The target is a bacterial putative toxin-antitoxin system toxin component of the PIN family.

Target sequence: MKLILDSNIIIAAFATHGICHSIFEYCISNHEIYISEEILGEIEHNLASKIKLPDRIIKEIRTYLLGHCKISIPTEIESSKCRDESDLHILGLARNVMANIIISGDRDLLVLKEFEVTKIVSSREFWEMVKK

Starting nanobody, numbered sequentially along the chain: EVQLLESGGGLVQPGGSLRLSCAASGFTFDMYLMSWVRQAPGKGPEWVSGIFFLGLSTYYADSVKGRFTISRDNSKNTLYLQMNSLRAEDTAVYYCAKTTLLEWLSRSFDYRGQGTLVTVSS

Predicted starting complex, target first:
């Protein structure tokens, strides 16, 4: 499947042994993860500002993600499609690559349930699907 | 299941060298930060060195900096520790550990092997 993980899911995957860690490990082995410069930028910003990692470690995480994920460019999305304009790039990426699933913790994305051909699910919902 | 198998220990004179290895299986090796931890007889565990996912960022305890070199080969799922200029105080059982980012920052870690004994004695 073609998957998109939002930046917070990926950050949590590196940070802890929780559900996001399990999701990411499963996905890099079984599916295609798509990422964009917008998602990478959000990850790098949060690693620097919230976790306070040194720049060289953040650059190594970027290199790791580029080695395991497929980079692509989001298409333009009408602002009426999502309440939060900062989420439009996730929808634009999903449209461009025809993603099957977006995994997100963001309520403004989750309320949509789906976008075009793409399902939008929480990390818990996704993991329950995998466990079956 | 997660398995970590340390090897390469032995008896060495002060000033000598040893190379430790850790063979890993049962998990996605390059998704983890890896560490060496040692435990001297009658003492608590001491973090020695750590290495990030791709081997580009490495860190050392002050007591070993300049003498020890950590490395990894992700294609072989193997972690290494090159120990030079060994001293009596380096005598310990050495363990490898896999950690996540927050475990690293909190200095907590998980190690699973029996370890490998390094004895530095005249």
């Amino acid at each position: 499947m073609k998957l998109i993980l939002d930046s917070n899911i990926i950050i949590a995957a590196f940070a802890t042994h929780g559900i996001c860690h399990s999701i990411f490990e499963y996905c890099i082995s079984n599916h295609e993860i798509y990422i964009s410069e917008e998602i990478l930028g959000e990850i790098e910003h949060n690693l620097a500002s919230k976790i306070k990692l040194p720049d060289r470690i953040i650059k190594e995480i970027r290199t790791y993600l580029l080695g395991h994920c497929k980079i692509s460019i989001p298409t333009e999305i009408e602002s009426s499609k999502c309440r939060d304009e900062s989420d439009l790039h996730i929808l634009g990426l999903a449209r461009n690559v025809m993603a099957n699933i977006i995994i997100s913790g963001d309520r403004d994305l989750l309320v949509l349930k789906e976008f075009e051909v793409t399902k939008i699910v929480s990390s818990r919902e996704f993991w329950e699907m995998v466990k079956k | 299941e997660v398995q970590l198998l340390e090897s390469g220990g032995g008896l060495v004179q002060p000033g000598g060298s040893l190379r430790l290895s850790c063979a890993a299986s049962g998990f996605t090796f390059d998704m983890y930060l890896m560490s060496w931890v040692r435990q001297a007889p009658g003492k608590g565990p001491e973090w020695v060195s750590g290495i990030f996912f791709l081997g580009l960022s490495t860190y050392y305890a002050d007591s070993v900096k300049g003498r020890f070199t950590i490395s990894r080969d992700n294609s072989k799922n193997t972690l290494y520790l090159q120990m030079n200029s060994l001293r009596a105080e380096d005598t310990a059982v050495y363990y490898c550990a896999k950690t996540t980012l927050l475990e690293w920052l909190s200095r907590s870690f998980d190690y699973r092997g029996q370890g490998t004994l390094v004895t530095v004695s005249s």

All structures were computed, and every statement about binding rests on a predicted score for the interface, not on a measurement.

## Step 1: Met31Phe

Binder Met31, in CDR1, lay against target His21, Phe24 and Glu25. With phenylalanine there, predicted affinity was higher, and the variant became the reference. The ring kept those partners and also reached target Ala13, Phe14 and Tyr64, while binder Tyr32 settled against Glu25. A broad, rigid side chain probably filled this aromatic pocket more completely than methionine had.

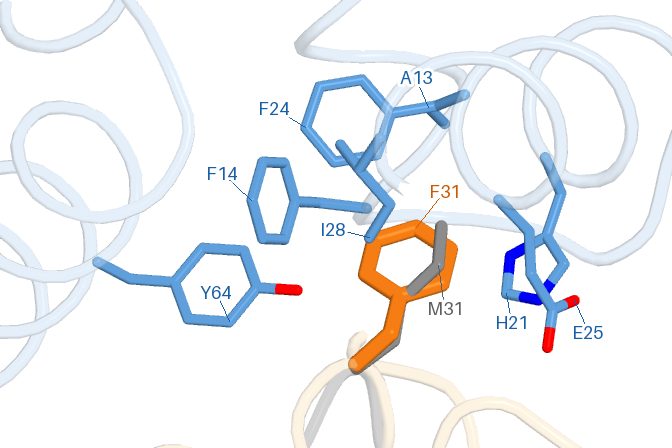
Met31Phe, with the old side chain gray, the new one orange, and target residues including Phe14, His21, Phe24 and Tyr64 blue. Each close-up shows one of several predicted models, with close polar atoms joined by dashes; a bond that most other predictions lack is treated as absent in the text.

## Step 2: Leu54Met

In CDR2, Leu54 touched target Glu60, Thr63 and Tyr64, and its backbone hydrogen-bonded to Glu60. Methionine proved inferior by the score and was dropped. The Thr63 contact disappeared, binder Phe53 left target Ile61, and binder Leu102 lost its backbone bond to target Ala15. Branched leucine may have seated the loop on the target helix better than a flexible, linear chain.

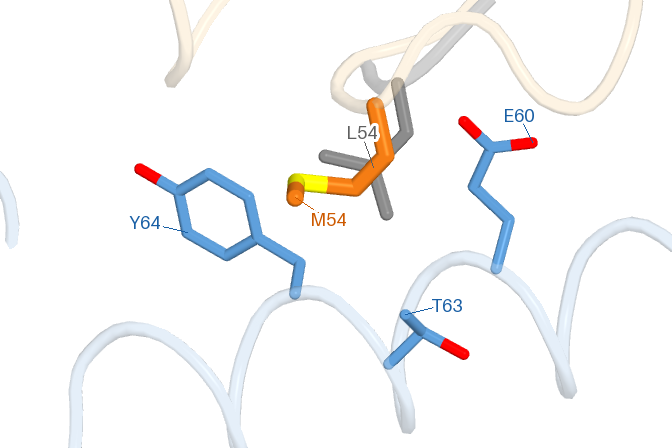
Leu54Met beside target Glu60, Thr63 and Tyr64.

## Step 3: Phe31Ile/Leu105Phe

Binder Phe31 occupied the pocket around target Phe14 and Phe24, and Leu105 in CDR3 rested on target Leu53. The double variant was less likely to bind, by the model, so the reference stood. Ile31 fell short of target Ala13 and Phe14, and binder Tyr32 lost its hold on Glu25, whereas Phe105 still met Leu53. The losses pointed to position 31, although this step could not separate the substitutions.

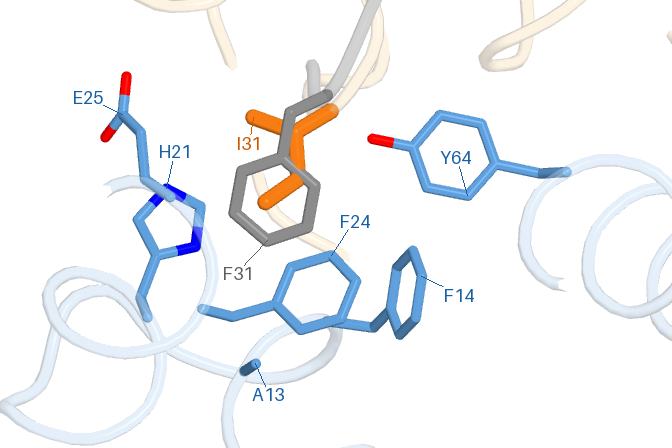
Phe31Ile among target Ala13, Phe14, His21, Phe24, Glu25 and Tyr64.

## Step 4: Phe31Ile/Leu101Tyr

The same replacement of the pocket ring was paired with one at CDR3 Leu101, which touched target Leu53 and shared a backbone hydrogen bond with target Phe14. Predicted affinity was far lower, and neither substitution was kept. Ile31 contacted only target His21, Phe24 and Glu25. Tyr101 retained the leucine's contacts and added target Ile51, but its bulk and hydroxyl may have suited that nonpolar patch poorly.

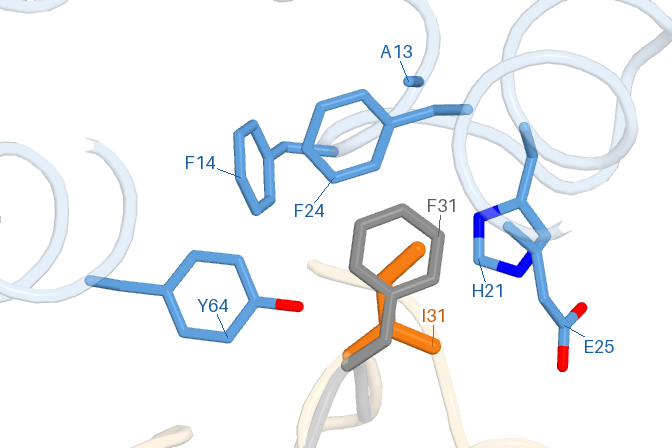
Phe31Ile, from the pair with Leu101Tyr, near target Phe14, His21, Phe24 and Glu25.

## Step 5: Ser57Ile

Ser57 in CDR2 hydrogen-bonded to target Glu60 through both backbone and side chain. Isoleucine left the score about the same, and the reference was retained. It traded those bonds for packing against the target's Arg56, Ile57 and Glu60. Binder Gly55 and Leu56 also lost their backbone bonds to Glu60, while binder Phe53 gained one and left target Ile61. The new contacts plausibly offset the losses.

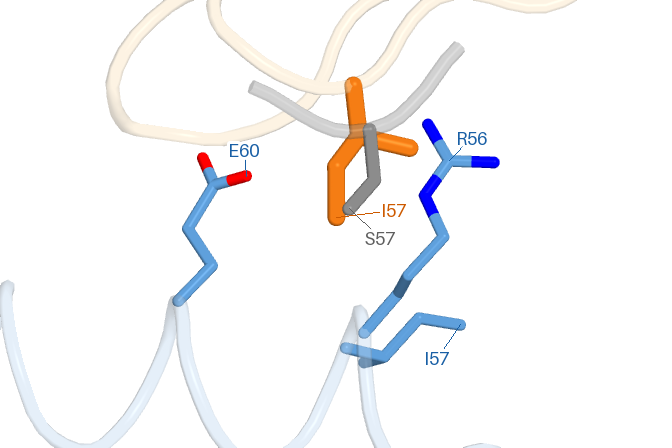
Binder Ser57Ile with target Arg56, Ile57 and Glu60.

## Step 6: Phe31Ile

Binder Phe31, which contacted target Ala13, Phe14, His21, Phe24, Glu25 and Tyr64, was now replaced on its own. By the score, the variant was inferior, and phenylalanine stayed. Isoleucine again missed Ala13 and Phe14, and binder Tyr32 parted from Glu25. New contacts from binder Thr100 to target Ala15 and binder Trp104 to target Ile57 did not compensate. The pocket apparently needed reach as well as hydrophobicity. The larger drop in step 4 suggested that Tyr101 had carried a cost of its own, at least alongside Ile31.

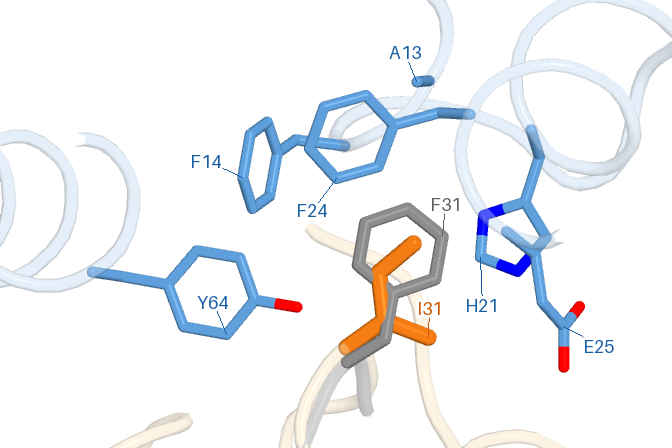
Phe31Ile alone, with target Ala13, Phe14, His21, Phe24, Glu25 and Tyr64.

## Step 7: Leu54Asn/Leu101Met

Binder Leu54 lay on target Glu60, Thr63 and Tyr64, while Leu101 met target Leu53 and the Phe14 backbone. The model rated the pair far less likely to bind, and it was discarded. Asn54 only grazed Glu60 and Thr63, and binder Gly55 lost its bond to Glu60. Met101 kept the leucine's contacts and extended to target Ile57 and Ile61. Lost nonpolar packing at position 54 seemed the likelier cause, but neither substitution was tested alone.

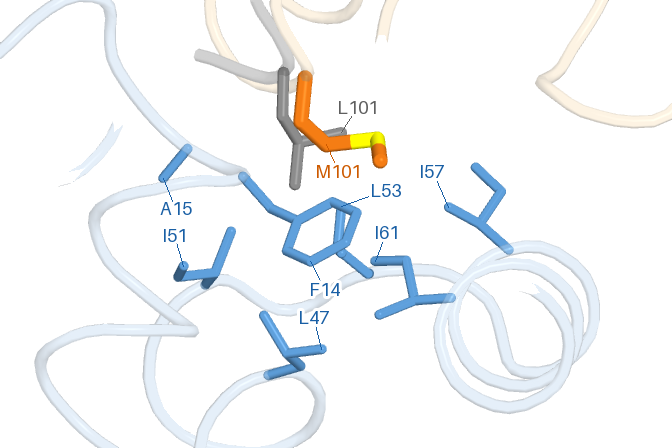
Leu101Met among target residues including Phe14, Leu53, Ile57 and Ile61.

## Step 8: Gly55Ser/Ser57Lys

Both CDR2 residues hydrogen-bonded to target Glu60, Gly55 through its backbone and Ser57 through its hydroxyl as well. This variant was far inferior by the score and went no further. The model could not place it reliably on the target, so no contacts were available to explain the result. Serine may have strained a turn that needed glycine, or lysine may have been repelled by target Arg56.

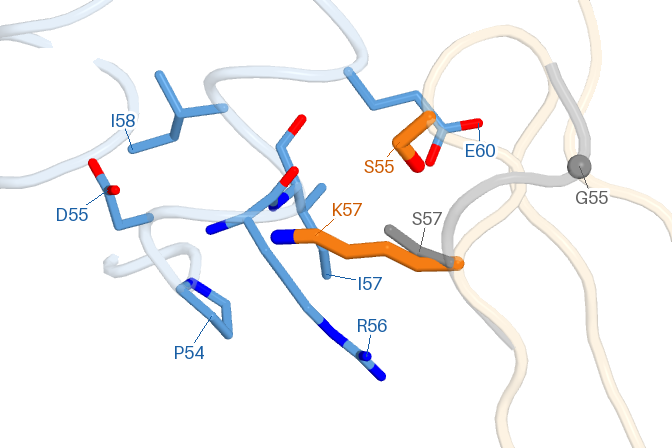
Gly55Ser/Ser57Lys laid onto the earlier design's pose, near target Asp55, Arg56, Ile57 and Glu60.

## Step 9: Leu56Pro

Leu56 in CDR2 leaned on target Glu60 and gave it a backbone hydrogen bond. Predicted affinity was much lower with proline, leaving the reference unchanged. Pro56 hardly reached Glu60, which also lost its packing with binder Leu54 and its bond from Gly55. Proline has no amide hydrogen to donate and restricts the backbone. Since step 5 had shed bonds to Glu60 without a clear penalty, distortion of the loop probably contributed here.

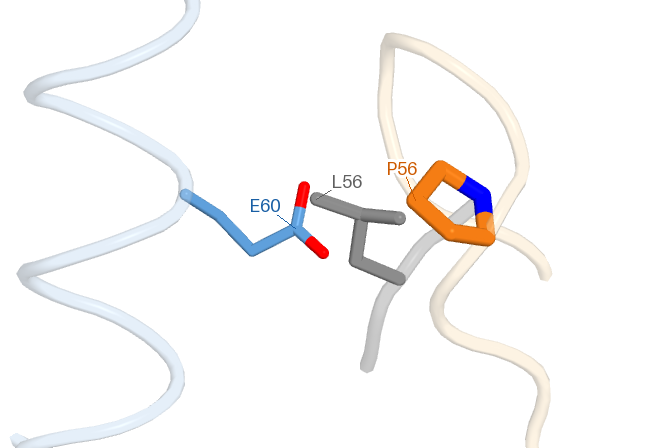
Leu56Pro next to target Glu60.

## Step 10: Thr100Ile

Thr100 in CDR3 sat against the target loop residues Thr16 and His17. Isoleucine made the design more likely to bind, by the model, and was carried into the reference. It touched the same two residues, while neighbouring binder Leu101 gained contact with target Ile51. Keeping threonine's branched shape while adding nonpolar surface may have let CDR3 fit more snugly.

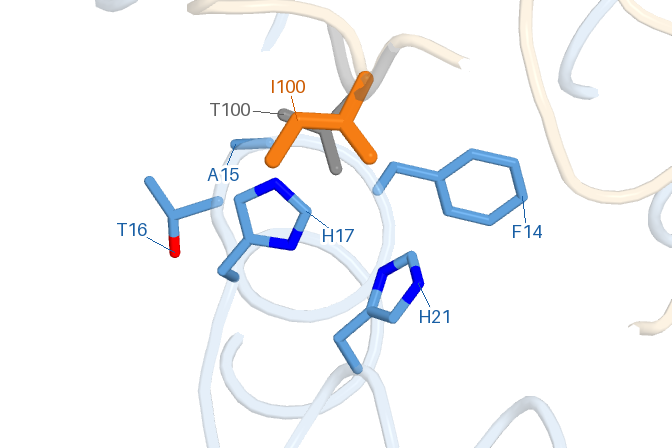
Thr100Ile with target Phe14, Ala15, Thr16, His17 and His21.

## Step 11: Leu33Ile/Glu103Asp

Leu33 in CDR1 had no consistent contact with the target, whereas Glu103 in CDR3 lay against target His17 and hydrogen-bonded to it. The pair was superior by the score, and both substitutions entered the reference. Asp103 kept the bond without the packing, and Ile33 still had no steady partner. Binder Ile100 gained contact with target Ala15, and Leu101 made its backbone bond to target Phe14. The shorter acid may have drawn CDR3 closer, or Ile33 may have adjusted the loops from within; the credit could not be divided.

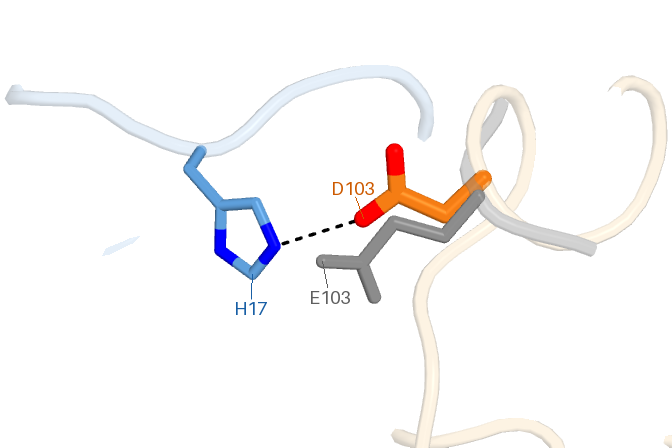
Glu103Asp beside target His17.

## Step 12: Phe52Asn

Phe52 in CDR2 rested on target Ile57. With asparagine the design was far less likely to bind, by the model, and the substitution was rejected. Asn52 touched target Glu60 instead. A small polar amide presumably could not cover the nonpolar surface the ring had buried, so even a residue with a single partner could matter greatly.

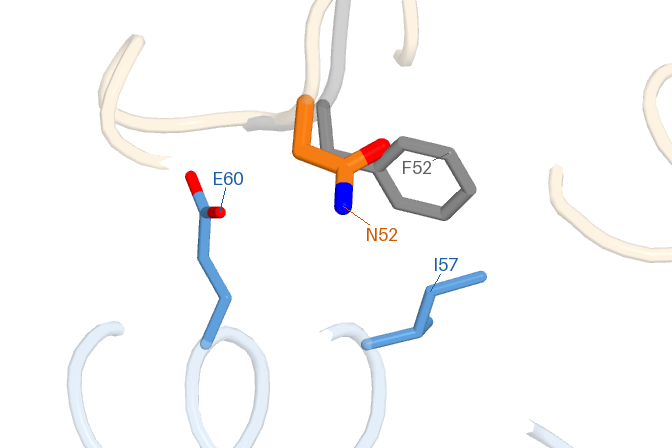
Phe52Asn with target Ile57 and Glu60.

## Step 13: Asp30Tyr

Asp30 in CDR1 hydrogen-bonded to target Tyr64 and His68 and also lay against Tyr64. Predicted affinity was lower with tyrosine, so aspartate remained. The ring touched target Ile28, Tyr64 and His68 but made neither hydrogen bond. Broader contact seemed a poor exchange for the compact carboxylate's polar interactions.

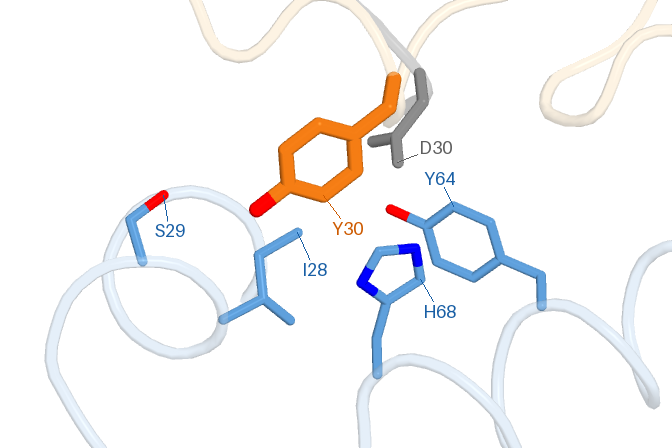
Asp30Tyr near target Ile28, Ser29, Tyr64 and His68.

## Step 14: Ser57Thr

Binder Ser57 still held target Glu60 through its backbone and hydroxyl. Threonine left predicted affinity essentially unchanged and was not adopted. It preserved both bonds and added contact with target Arg56, while binder Ile100 slipped from target Ala15. The shared hydroxyl probably did the same job, with little net benefit from the extra methyl group.

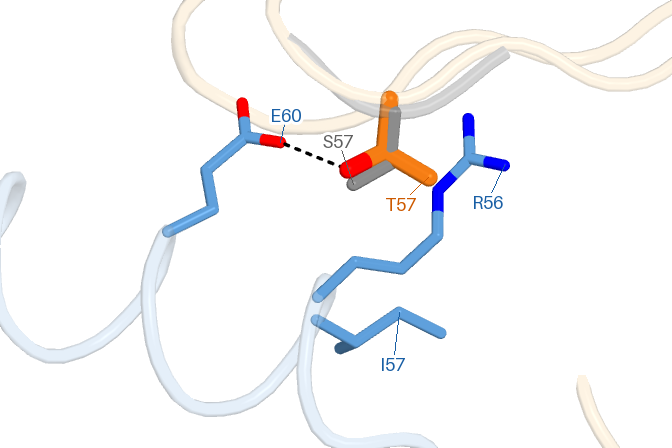
Binder Ser57Thr beside target Arg56, Ile57 and Glu60.

## Step 15: Phe27Tyr/Tyr32Leu

In CDR1, Phe27 only brushed target Glu25, while Tyr32 packed against and hydrogen-bonded to both His21 and Glu25. The score put the pair below the reference, which was kept. Tyr27 made fuller contact with Glu25, but Leu32 found no lasting partner, and binder Thr28 lost a hydrogen bond to Glu25 while gaining contact with target Ile28. Removing Tyr32's ring and hydroxyl was the more plausible cause, though it was not isolated.

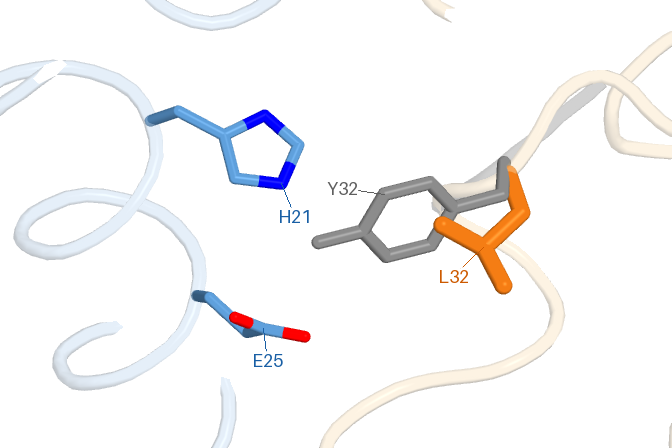
Tyr32Leu with target His21 and Glu25.

## Step 16: Leu105Arg

Leu105 in CDR3 contacted target Leu53. The arginine variant was about as likely to bind, by the model, and did not replace the reference. Arg105 hydrogen-bonded to the backbone of target Ile51 instead; binder Leu101 gained packing with target Phe14, and Ile100 lost it with Ala15. A polar contact apparently stood in for a nonpolar one at a fairly tolerant position.

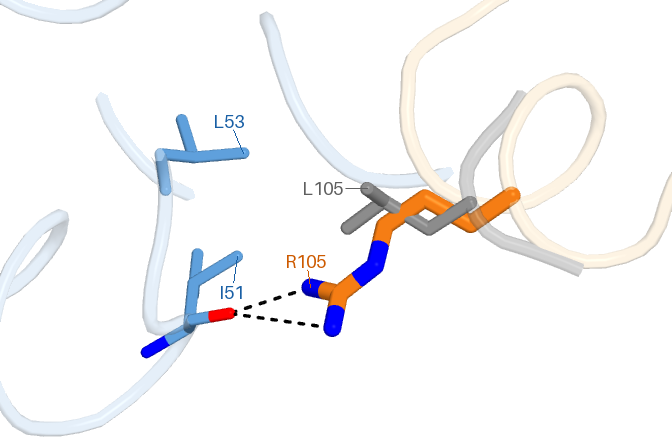
Leu105Arg near target Ile51 and Leu53.

## The final design and what the target favored

The best design came from step 11 and carried Met31Phe/Leu33Ile/Thr100Ile/Glu103Asp. Its predicted affinity was far higher than that of the starting nanobody, and its interface was modelled with confidence.

Final sequence: EVQLLESGGGLVQPGGSLRLSCAASGFTFDFYIMSWVRQAPGKGPEWVSGIFFLGLSTYYADSVKGRFTISRDNSKNTLYLQMNSLRAEDTAVYYCAKTILLDWLSRSFDYRGQGTLVTVSS

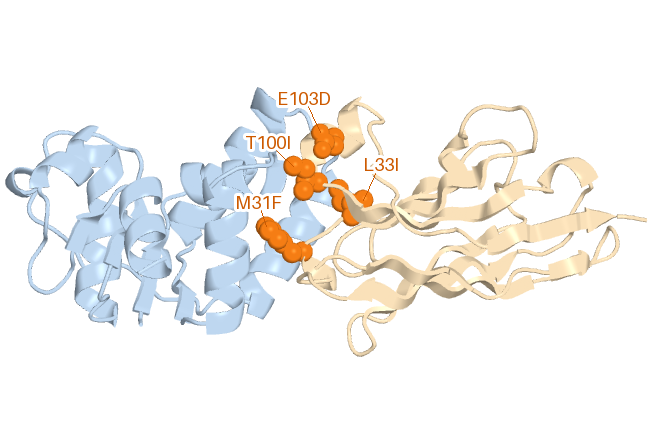
The whole final complex, with the target pale blue, the binder pale orange, and side chains that differ from the start as orange spheres.

In CDR1, the predictions favored an aromatic ring at position 31, long enough to reach target Ala13 and Phe14, over methionine or isoleucine. Hydrogen-bonding residues surrounded it: Asp30 for target Tyr64 and His68, Tyr32 for His21 and Glu25, and Thr28 for Glu25. Variants that gave up the bonds at 30 or 32 scored lower.

In CDR2, they favored nonpolar bulk against the target helix, supplied by Phe52, Leu54 and the untested Phe53, and a turn through Gly55 and Leu56 that presented its backbone to target Glu60. Binder position 57 accepted serine, threonine or isoleucine. Asparagine at 52 and proline at 56 were strongly disfavored, as were the pairs Gly55Ser/Ser57Lys and Leu54Asn/Leu101Met.

In CDR3, the predictions favored a branched hydrophobic residue at 100, against target Ala15 to His17, with binder Leu101 and Leu102 bonding to the target backbone. A short acid at 103 faced His17, though its benefit was seen only together with Ile33. Position 105 took leucine or arginine about equally well. Leucine remained the safest choice at 101, since both pairs that replaced it had far lower predicted affinity.